The target is the iron-sulfur subunit of ubiquinol-cytochrome c reductase from a bacterium of the Nitrospinae/Tectomicrobia group, possibly only one domain of it. The binder is a nanobody of 125 residues. Both chains are numbered sequentially from the first residue shown, so the binder's numbers don't follow an antibody scheme.

Target sequence: MGEGRSEQEILLESRRKFLGQCLAVLGATALGGALYPVVQYLRPLEADKAARKVEVDLGEIPMGTAKTILYRGLPTLVINATEGVVAISAVCTHLGCIVKWQEERKMLFCPCHAARFALDGRVLGGPAPAPLEVHPVTVAGGKVMLGA

Starting binder sequence: QVQLVESGGGSVQAGGSLRLSCAASGKTSSIKAMGWFRQAPGKEREGVAALSTRFKNTYYADSVKGRFTVSLDNAKNTVYLQMNSLKPEDTALYYCAAATKYGPNKLDEKDYDYWGQGTQVTVSA

Backbone model:
């Protein structure tokens, strides 16, 4: 090498080093930004056991009436009947329409295709192929607890 | 028409456990609920726990919730009361009862038609 480095070579090396540092920072930032939501999404649900228990105030459900709640992510009717409190799936076994409590007829009715169910979930008529699931409840202190 | 026989009473130290049994016989198909009641000396009889036979719902007095568990063996027509974490204030004569009609309060003794003779539970400090 009979010649020293030109001013252009020194400047190009400085630009390359600076750009490399900038790219490293941008890459680390982009990688961190991309990984953060993935890590947050993959974290397990800490409340799984707590979500398996649902409590309803019986004072909100006068005798003969019902209230629809979510139990394990599914619509569930809590019915205050003369026979006792009944927790029963509100998901019709025909095609999954939402079942309603008919106070005057004391039965459950699916409005989509007129499936009818007894208080114990038994099919009384219509196209439903299976009974509704009945969930046993625990009653204490004016509260109804599902999943206990 | 319905006969109830309790068993499983006895003495235990505080923090201990006992399991009471109540065997039903006779016209057992008429039973709508079975319950446990207790009477401590000098106190009125109170409802402790009950189970409906149709819906398998359970009912507990606040004083025993989380410590006592009521269950039913349909094959034997026998109801159980598992009593855990016993306290001296649980000392009482425990009665099994059966209801043949639906009632609004499963822990109200007025709704129960048939009664056993009782079994003593004593919890020492």
């Amino acid at each position: 090498m009979g010649e020293g480095r030109s001013e252009q070579e020194i400047l190009l090396e400085s630009r390359r080093k600076f750009l490399g540092q900038c790219l490293a920072v941008l890459g680390a930032t982009a990688l961190g930004g991309a990984l953060y939501p993935v890590v947050q999404y993959l974290r397990p649900l800490e409340a799984d056991k707590a979500a398996r228990k649902v409590e309803v105030d019986l004072g909100e459900i006068p005798m003969g009436t019902a209230k629809t709640i979510l139990y394990r992510g599914l619509p569930t009717l809590v019915i205050n009947a003369t026979e006792g409190v009944v927790a029963i799936s509100a998901v019709c076994t025909h095609l999954g329409c939402i079942v309603k409590w008919q106070e005057e007829r004391k039965m459950l009715f699916c409005p989509c295709h007129a499936a009818r169910f007894a208080l114990d979930g038994r099919v009384l008529g219509g196209p439903a192929p299976a009974p509704l699931e009945v969930h046993p409840v625990t009653v204490a202190g004016g509260k109804v607890m599902l999943g206990a | 028409q319905v006969q109830l026989v309790e068993s499983g009473g006895g003495s235990v130290q505080a923090g201990g456990s006992l399991r009471l049994s109540c065997a039903a016989s006779g016209k057992t198909s008429s039973i709508k609920a079975m319950g446990w009641f207790r009477q401590a000396p000098g106190k009125e009889r109170e409802g402790v726990a009950a189970l409906s036979t149709r819906f398998k719902n359970t009912y507990y007095a606040d004083s025993v919730k989380g410590r006592f568990t009521v269950s039913l063996d349909n094959a034997k027509n026998t109801v159980y009361l598992q009593m855990n974490s016993l306290k001296p204030e649980d000392t009482a004569l425990y009665y099994c009862a059966a209801a043949t009609k639906y009632g609004p309060n499963k822990l109200d003794e007025k709704d129960y038609d048939y009664w056993g003779q009782g079994t003593q539970v004593t919890v020492s400090a």

All structures here are modelled, and whether a change helps or hurts binding is a computed prediction that no experiment has checked.

In the model, the starting design sits mainly on its second CDR loop and the framework strand that follows. The binder's Thr58 and Tyr60 pair through their backbones with the target strand at Val137 and Val139. Beside them, the binder's Phe55 covers a patch made of the target's Glu83, Val86, Leu119 and Asp120, while Arg54 forms a salt bridge with target Asp120. Lys56 lies against target Pro136, and the side chain of Asn57 hydrogen-bonds to the target backbone at Val85 and Val137. Tyr59 rests on target Val139. Farther along, Asp62 hydrogen-bonds to the backbone of target Gly141, and Lys65 lies along target Ala140 and Met145. The third CDR contributes less, chiefly Tyr102 against target Glu83. This design is the first incumbent.

## Mutant 1: positions 55 and 106

Here's my read on methionine in place of Phe55 together with leucine in place of Lys106: probably a loss in affinity. Phe55, in CDR2, covers target Glu83, Val86, Leu119 and Asp120; Met55 keeps all but Glu83. Lys106, in CDR3, has only a light touch on target Glu83 and Gly84, and Leu106 has no lasting contact. Pro104 of the binder picks up target Met63. These shifts are small and don't clearly explain the loss, which can't be assigned to either change. The incumbent stays.

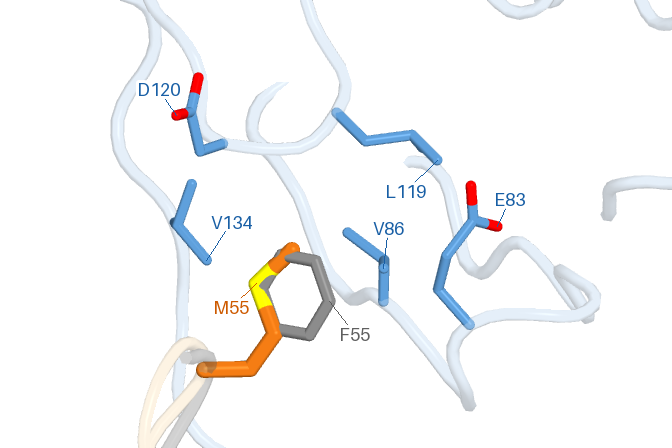
Methionine in place of Phe55, with the old side chain in gray, the new one in orange and target residues including Glu83, Val86, Leu119 and Asp120 in blue. Only one of the repeated predictions is pictured each time, with dashes for its possible hydrogen bonds; the discussion ignores those that don't recur across predictions.

## Mutant 2: positions 57 and 103

Under methionine in place of Asn57 and histidine in place of Gly103, predicted affinity for the target goes down, and by a lot. In the incumbent, Asn57 hydrogen-bonds to the target backbone at Val85 and Val137 from the middle of CDR2, and Gly103 lightly meets target Thr82 from CDR3. The model can't place either new side chain with confidence. Perhaps the longer methionine is too big for the space asparagine fills, but with two changes made at once this is only a possibility. The incumbent stays.

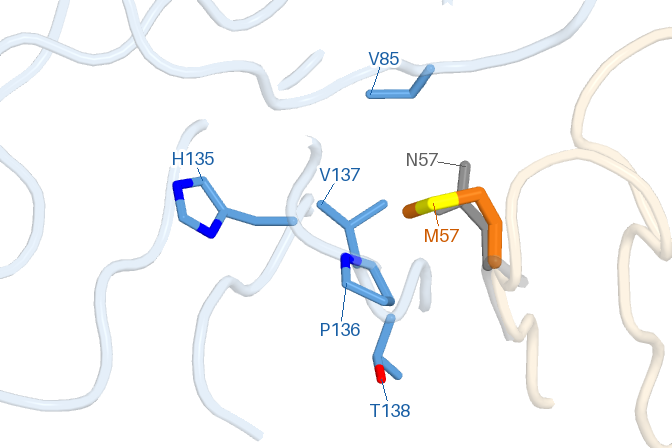
Methionine in place of Asn57, laid onto the earlier design's pose, near target Val85, Pro136, Val137 and Thr138.

## Mutant 3: position 56

Consider proline in place of Lys56. Relative to the incumbent, the predicted affinity of this binder for the target is raised. Lys56 lies only against target Pro136. Pro56 covers both Pro136 and Val134, and its backbone hydrogen-bonds to target Val137. Nearby, Tyr59 gains a side-chain hydrogen bond to the backbone of target Val85, while Asn57 gives up its bond to Val137. A likely reason is that a compact, nonpolar side chain suits this nonpolar part of the target better than a charged one. This mutant becomes the incumbent.

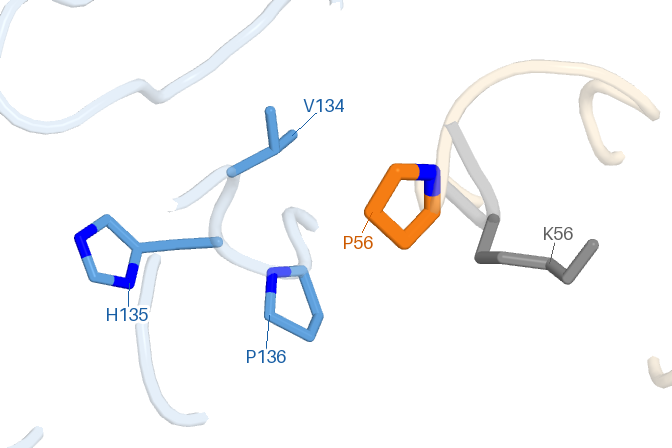
Proline in place of Lys56, beside target Val134, His135 and Pro136.

## Mutant 4: position 59

The binder is altered by tryptophan in place of Tyr59. Its grip on the target is thereby much loosened, according to the prediction. Tyr59, at the end of CDR2, rests on target Val139 and hydrogen-bonds to the backbone of Val85. Trp59 still covers Val139 and adds Gly84, but the hydrogen bond is gone. The loss of that polar contact probably matters more than the extra aromatic surface. The incumbent, with Pro56, stays.

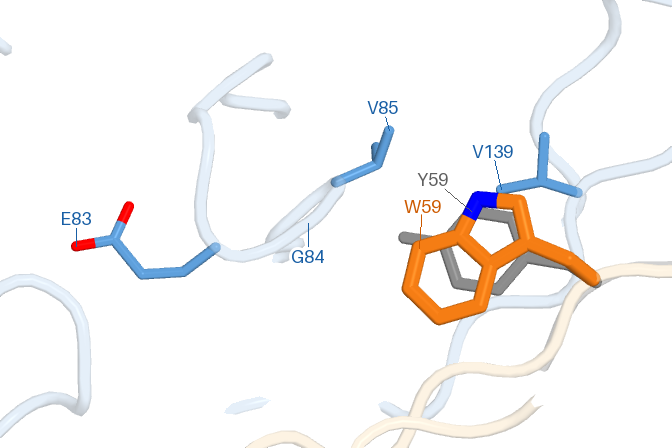
Tryptophan in place of Tyr59, near target Gly84, Val85 and Val139.

## Mutant 5: position 104

The complex formed by the target and the binder bearing leucine in place of Pro104 is likely looser than with the incumbent. Pro104 is in CDR3, at the rim of the interface, where it makes slight contact with target Met63. Leu104 makes the same slight contact, so the contacts leave the loss unexplained. The incumbent stays.

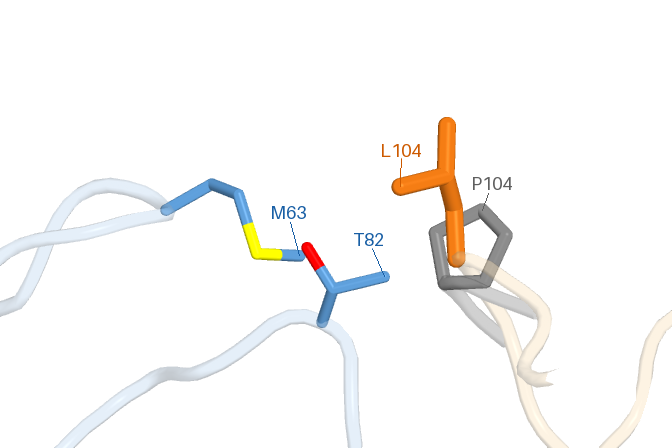
Leucine in place of Pro104, near target Met63 and Thr82.

## Mutant 6: positions 56 and 103

If threonine in place of Pro56 and alanine in place of Gly103 are made together, the binder is expected to bind the target much worse. Pro56 covers target Val134 and Pro136 and pairs through its backbone with Val137; Gly103 lightly meets target Thr82. Neither new side chain has a trustworthy position in the model. Swapping nonpolar proline for a partly polar residue may be what hurts, though this pair can't separate the two changes. The incumbent stays.

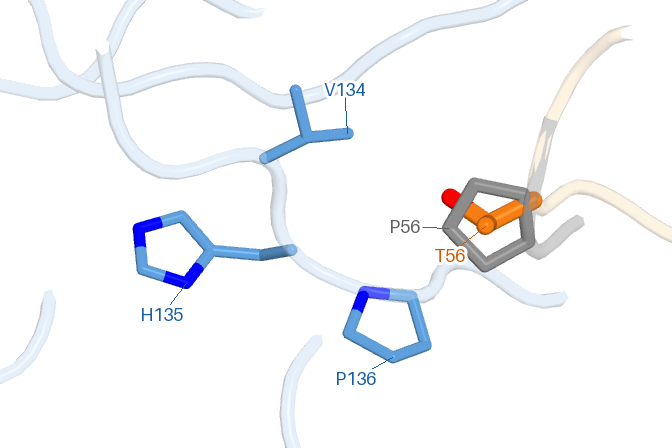
Threonine in place of Pro56, from the mutant that also changes Gly103, beside target Val134, His135 and Pro136.

## Mutant 7: position 56

Here's my read on threonine in place of Pro56, this time alone: probably a large loss in affinity. Thr56 still lies against target Pro136 and keeps the backbone hydrogen bond to Val137, but it no longer covers Val134. The lost nonpolar contact is the likely reason. The change at position 56 is thus enough for a large predicted loss without any change at Gly103. The incumbent stays.

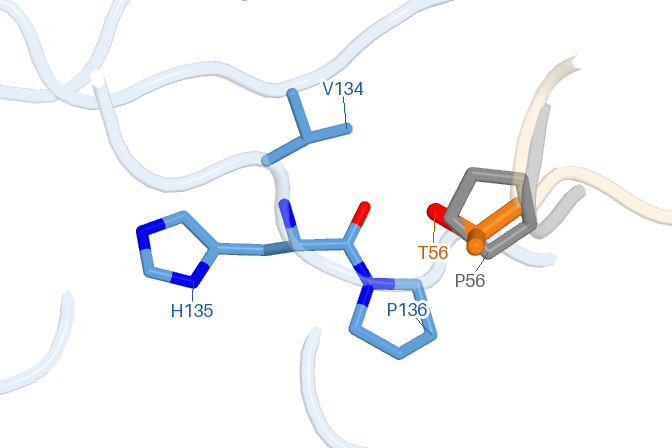
Threonine alone in place of Pro56, beside target Val134, His135 and Pro136.

## Mutant 8: position 55

Under leucine in place of Phe55, predicted affinity for the target goes up. Leu55 covers the same four target residues as Phe55: Glu83, Val86, Leu119 and Asp120. Around it, Thr58 gains a side-chain hydrogen bond to the backbone of target Val137, Arg54 is no longer close to the like-charged target Arg122, and Asn57 stops resting on Val137. Easing the repulsion between the two arginines may help, but the contacts don't settle it. This mutant, with Leu55 and Pro56, becomes the incumbent.

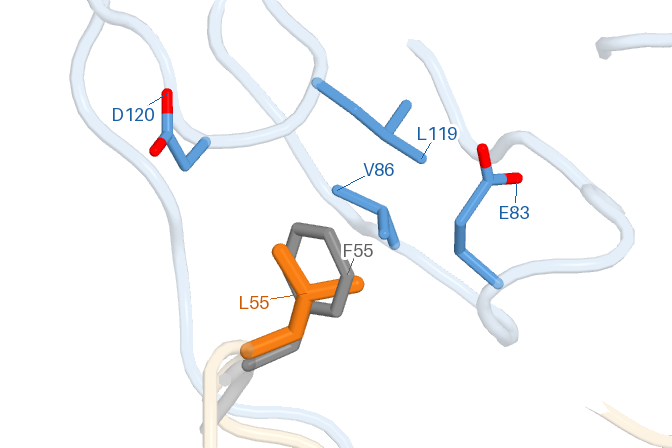
Leucine in place of Phe55, over target Glu83, Val86, Leu119 and Asp120.

## Mutant 9: position 55

Consider tyrosine in place of Leu55. Relative to the incumbent, the predicted affinity of this binder for the target is neither raised nor lowered. Tyr55 covers the same four target residues as Leu55. Arg54 regains its salt bridge with target Asp120 but also returns to the neighborhood of target Arg122. That favorable and that unfavorable charge contact may roughly cancel. The incumbent stays.

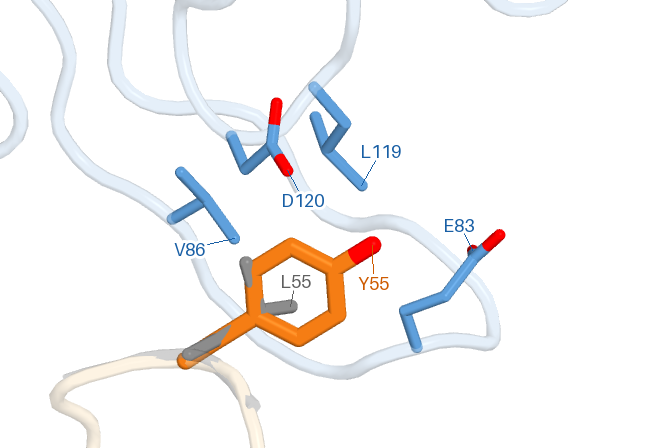
Tyrosine in place of Leu55, over target Glu83, Val86, Leu119 and Asp120.

## Mutant 10: positions 58 and 59

The binder is altered by alanine in place of Thr58 and arginine in place of Tyr59. Its predicted grip on the target is thereby much loosened. Ala58 keeps the backbone pairing with target Val137 and Val139 but loses the side-chain hydrogen bonds to Thr138 and to the backbone of Val137. Arg59 still lies against Val139 without the bond to the backbone of Val85. Lost hydrogen bonding at both positions is a plausible cause, and the shares can't be divided. The incumbent stays.

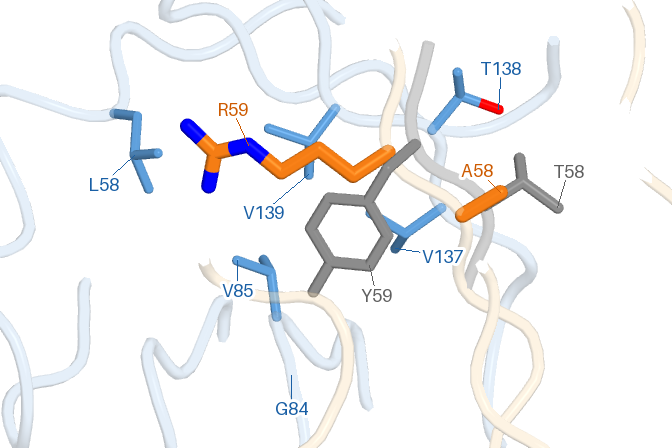
Alanine in place of Thr58 and arginine in place of Tyr59, near target Val85, Val137, Thr138 and Val139.

## Mutant 11: position 59

The complex formed by the target and the binder bearing aspartate in place of Tyr59 is likely much looser than with the incumbent. Tyr59 offers an aromatic face to target Val139 and a hydrogen bond to the backbone of Val85. The model finds no dependable position for Asp59. A small, charged side chain is probably a poor substitute beside a valine. The incumbent stays.

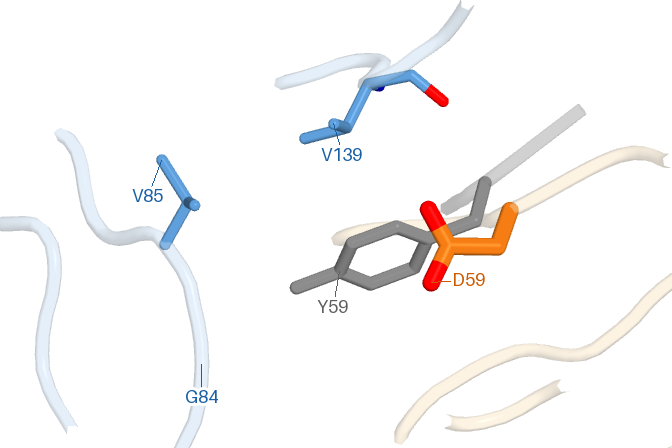
Aspartate in place of Tyr59, near target Gly84, Val85 and Val139.

## Mutant 12: position 57

If histidine in place of Asn57 is made, the binder is expected to bind the target much worse. Asn57 hydrogen-bonds to the backbone of target Val85 in the incumbent, and His57 can't be placed reliably. As with methionine here, greater bulk may be the problem, and this time no second change clouds the result. The incumbent stays.

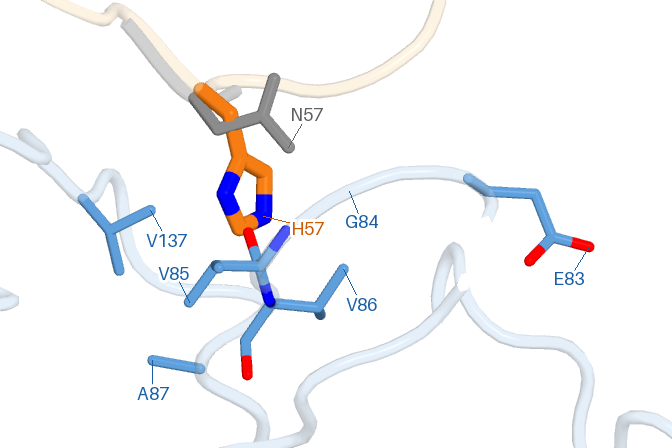
Histidine in place of Asn57, laid onto the earlier design's pose, near target Gly84, Val85, Val86 and Val137.

## Mutant 13: positions 55 and 57

Here's my read on arginine in place of Leu55 with serine in place of Asn57: probably a large loss in affinity. Leu55 covers target Glu83, Val86, Leu119 and Asp120, while Asn57 bonds to the backbone of Val85. Neither replacement has a reliable position. A charged arginine may sit poorly against Val86 and Leu119, even with acidic residues nearby, but serine's part is unknown. The incumbent stays.

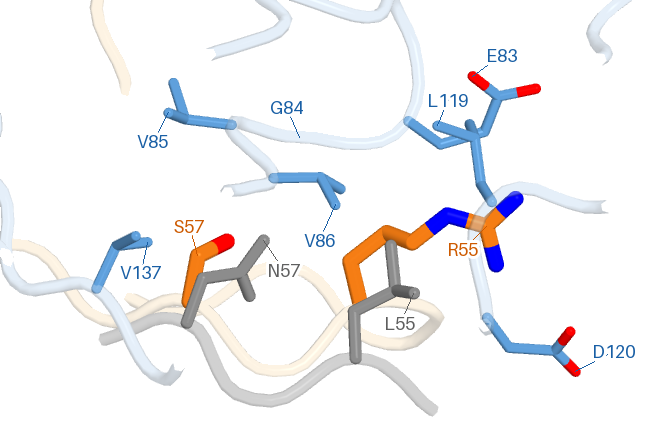
Arginine in place of Leu55 and serine in place of Asn57, near target Val85, Val86, Leu119 and Asp120.

## Mutant 14: positions 59 and 103

Under valine in place of Tyr59 and serine in place of Gly103, predicted affinity for the target goes down sharply. Val59 only grazes target Val139 and has no hydrogen bond to Val85. Ser103 gains contact with target Glu83, and Asn57 with Val137, while Tyr102 lets go of Thr82. Valine lacks tyrosine's size and its hydroxyl, which may account for much of the loss, though the change at position 103 is mixed in. The incumbent stays.

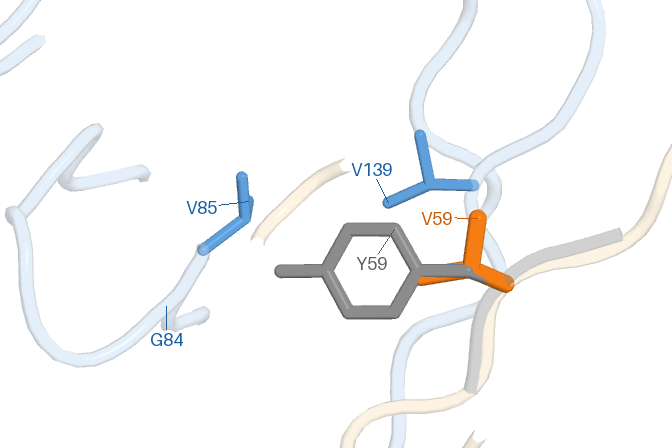
Valine in place of Tyr59, near target Gly84, Val85 and Val139.

## Mutant 15: position 56

Consider asparagine in place of Pro56. Relative to the incumbent, the predicted affinity of this binder for the target is greatly lowered. Asn56 keeps target Pro136 and the backbone bond to Val137 but loses Val134, just as threonine does, and Tyr102 lets go of target Thr82. A polar side chain again seems a poor match for Val134. The incumbent stays.

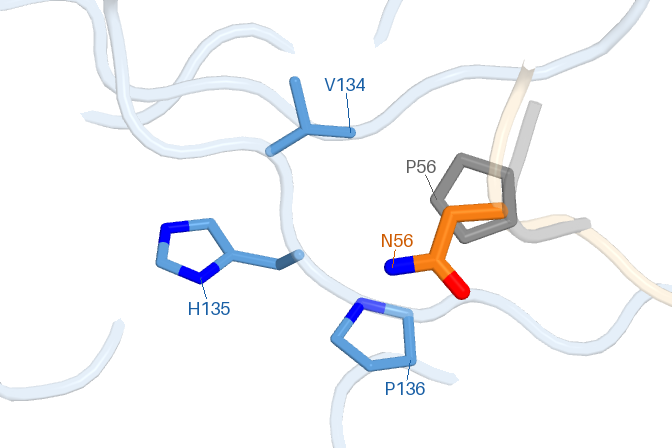
Asparagine in place of Pro56, beside target Val134, His135 and Pro136.

## Mutant 16: positions 52 and 57

The binder is altered by leucine in place of Ser52 and alanine in place of Asn57. Its predicted grip on the target is thereby tightened. Ser52 has no lasting target contact, whereas Leu52 lightly meets target Glu83 and Gly84. Ala57 gives up the hydrogen bond to Val85 and only grazes Val85 and Val137, and Leu55 no longer touches Glu83. The added nonpolar surface of Leu52 may help, but the pair can't show which change matters. This mutant becomes the incumbent.

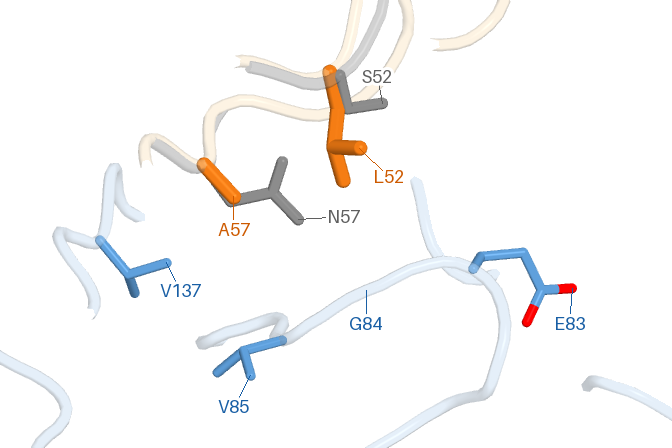
Leucine in place of Ser52 and alanine in place of Asn57, near target Glu83, Gly84, Val85 and Val137.

## Mutant 17: position 33

The complex formed by the target and the binder bearing valine in place of Ala33 is likely no different from that of the incumbent. Position 33, in CDR1, has no lasting target contact with either residue. Leu55 loses its contact with target Leu119, yet the prediction barely registers it. A small nonpolar swap away from the interface would be expected to do little. The incumbent stays.

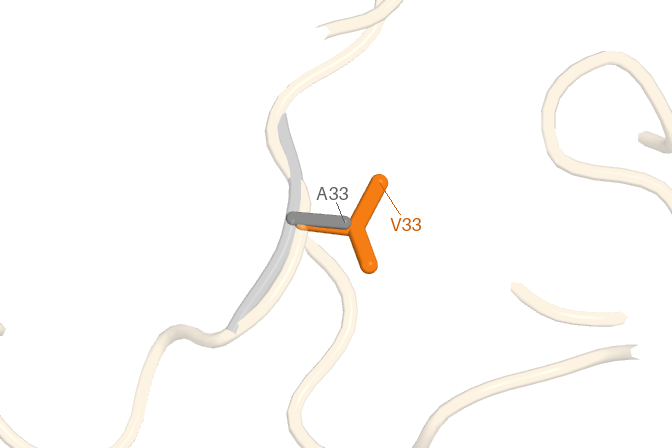
Valine in place of Ala33, with no target residue close enough to be drawn.

## The final design

The best design is the mutant with Leu52, Leu55, Pro56 and Ala57, and its predicted affinity is far better than that of the starting design.

Final binder sequence: QVQLVESGGGSVQAGGSLRLSCAASGKTSSIKAMGWFRQAPGKEREGVAALLTRLPATYYADSVKGRFTVSLDNAKNTVYLQMNSLKPEDTALYYCAAATKYGPNKLDEKDYDYWGQGTQVTVSA

Its modelled interface is confident. The backbone pairing of Thr58 and Tyr60 with the target strand remains, as does the bond from Asp62 to the backbone of Gly141. In CDR3, Tyr102 rests on target Thr82 and Glu83, and Lys106 hydrogen-bonds to the backbone of Thr82.

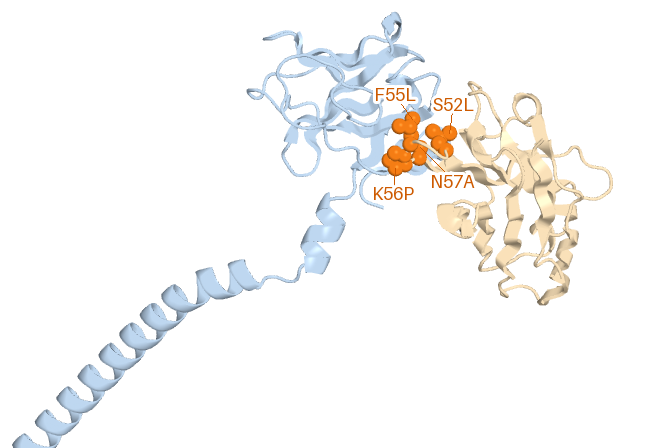
The whole final complex, with the target in pale blue, the binder in pale orange and the side chains that differ from the start as orange spheres.

## What this target wants from a binder

The predictions favor a binder that pairs its CDR2 edge with the target strand at Val137 and Val139 and fills the nonpolar surface around it. Position 56 favors proline, which reaches both Val134 and Pro136; threonine and asparagine each cost a lot there on their own. Position 59 favors tyrosine, which combines contact with Val139 and a hydrogen bond to the backbone of Val85. Tryptophan and aspartate alone are predicted to do far worse, and arginine and valine fare no better in company with other changes.

Position 55 favors an uncharged side chain with enough surface to cover Val86, Leu119 and Asp120. Leucine is predicted to beat phenylalanine and to match tyrosine, while methionine and arginine appear only in losing pairs. At position 57, histidine is best avoided, and methionine and serine are doubtful. Alanine is acceptable alongside Leu52, so the asparagine hydrogen bond doesn't seem essential.

Thr58, Tyr60 and Asp62 are worth keeping for their modelled hydrogen bonds, although only Thr58 has been varied, and never alone. In CDR3, leucine in place of Pro104 is predicted to hurt for no visible reason, and every change at Gly103 came with another, so its own effect remains open.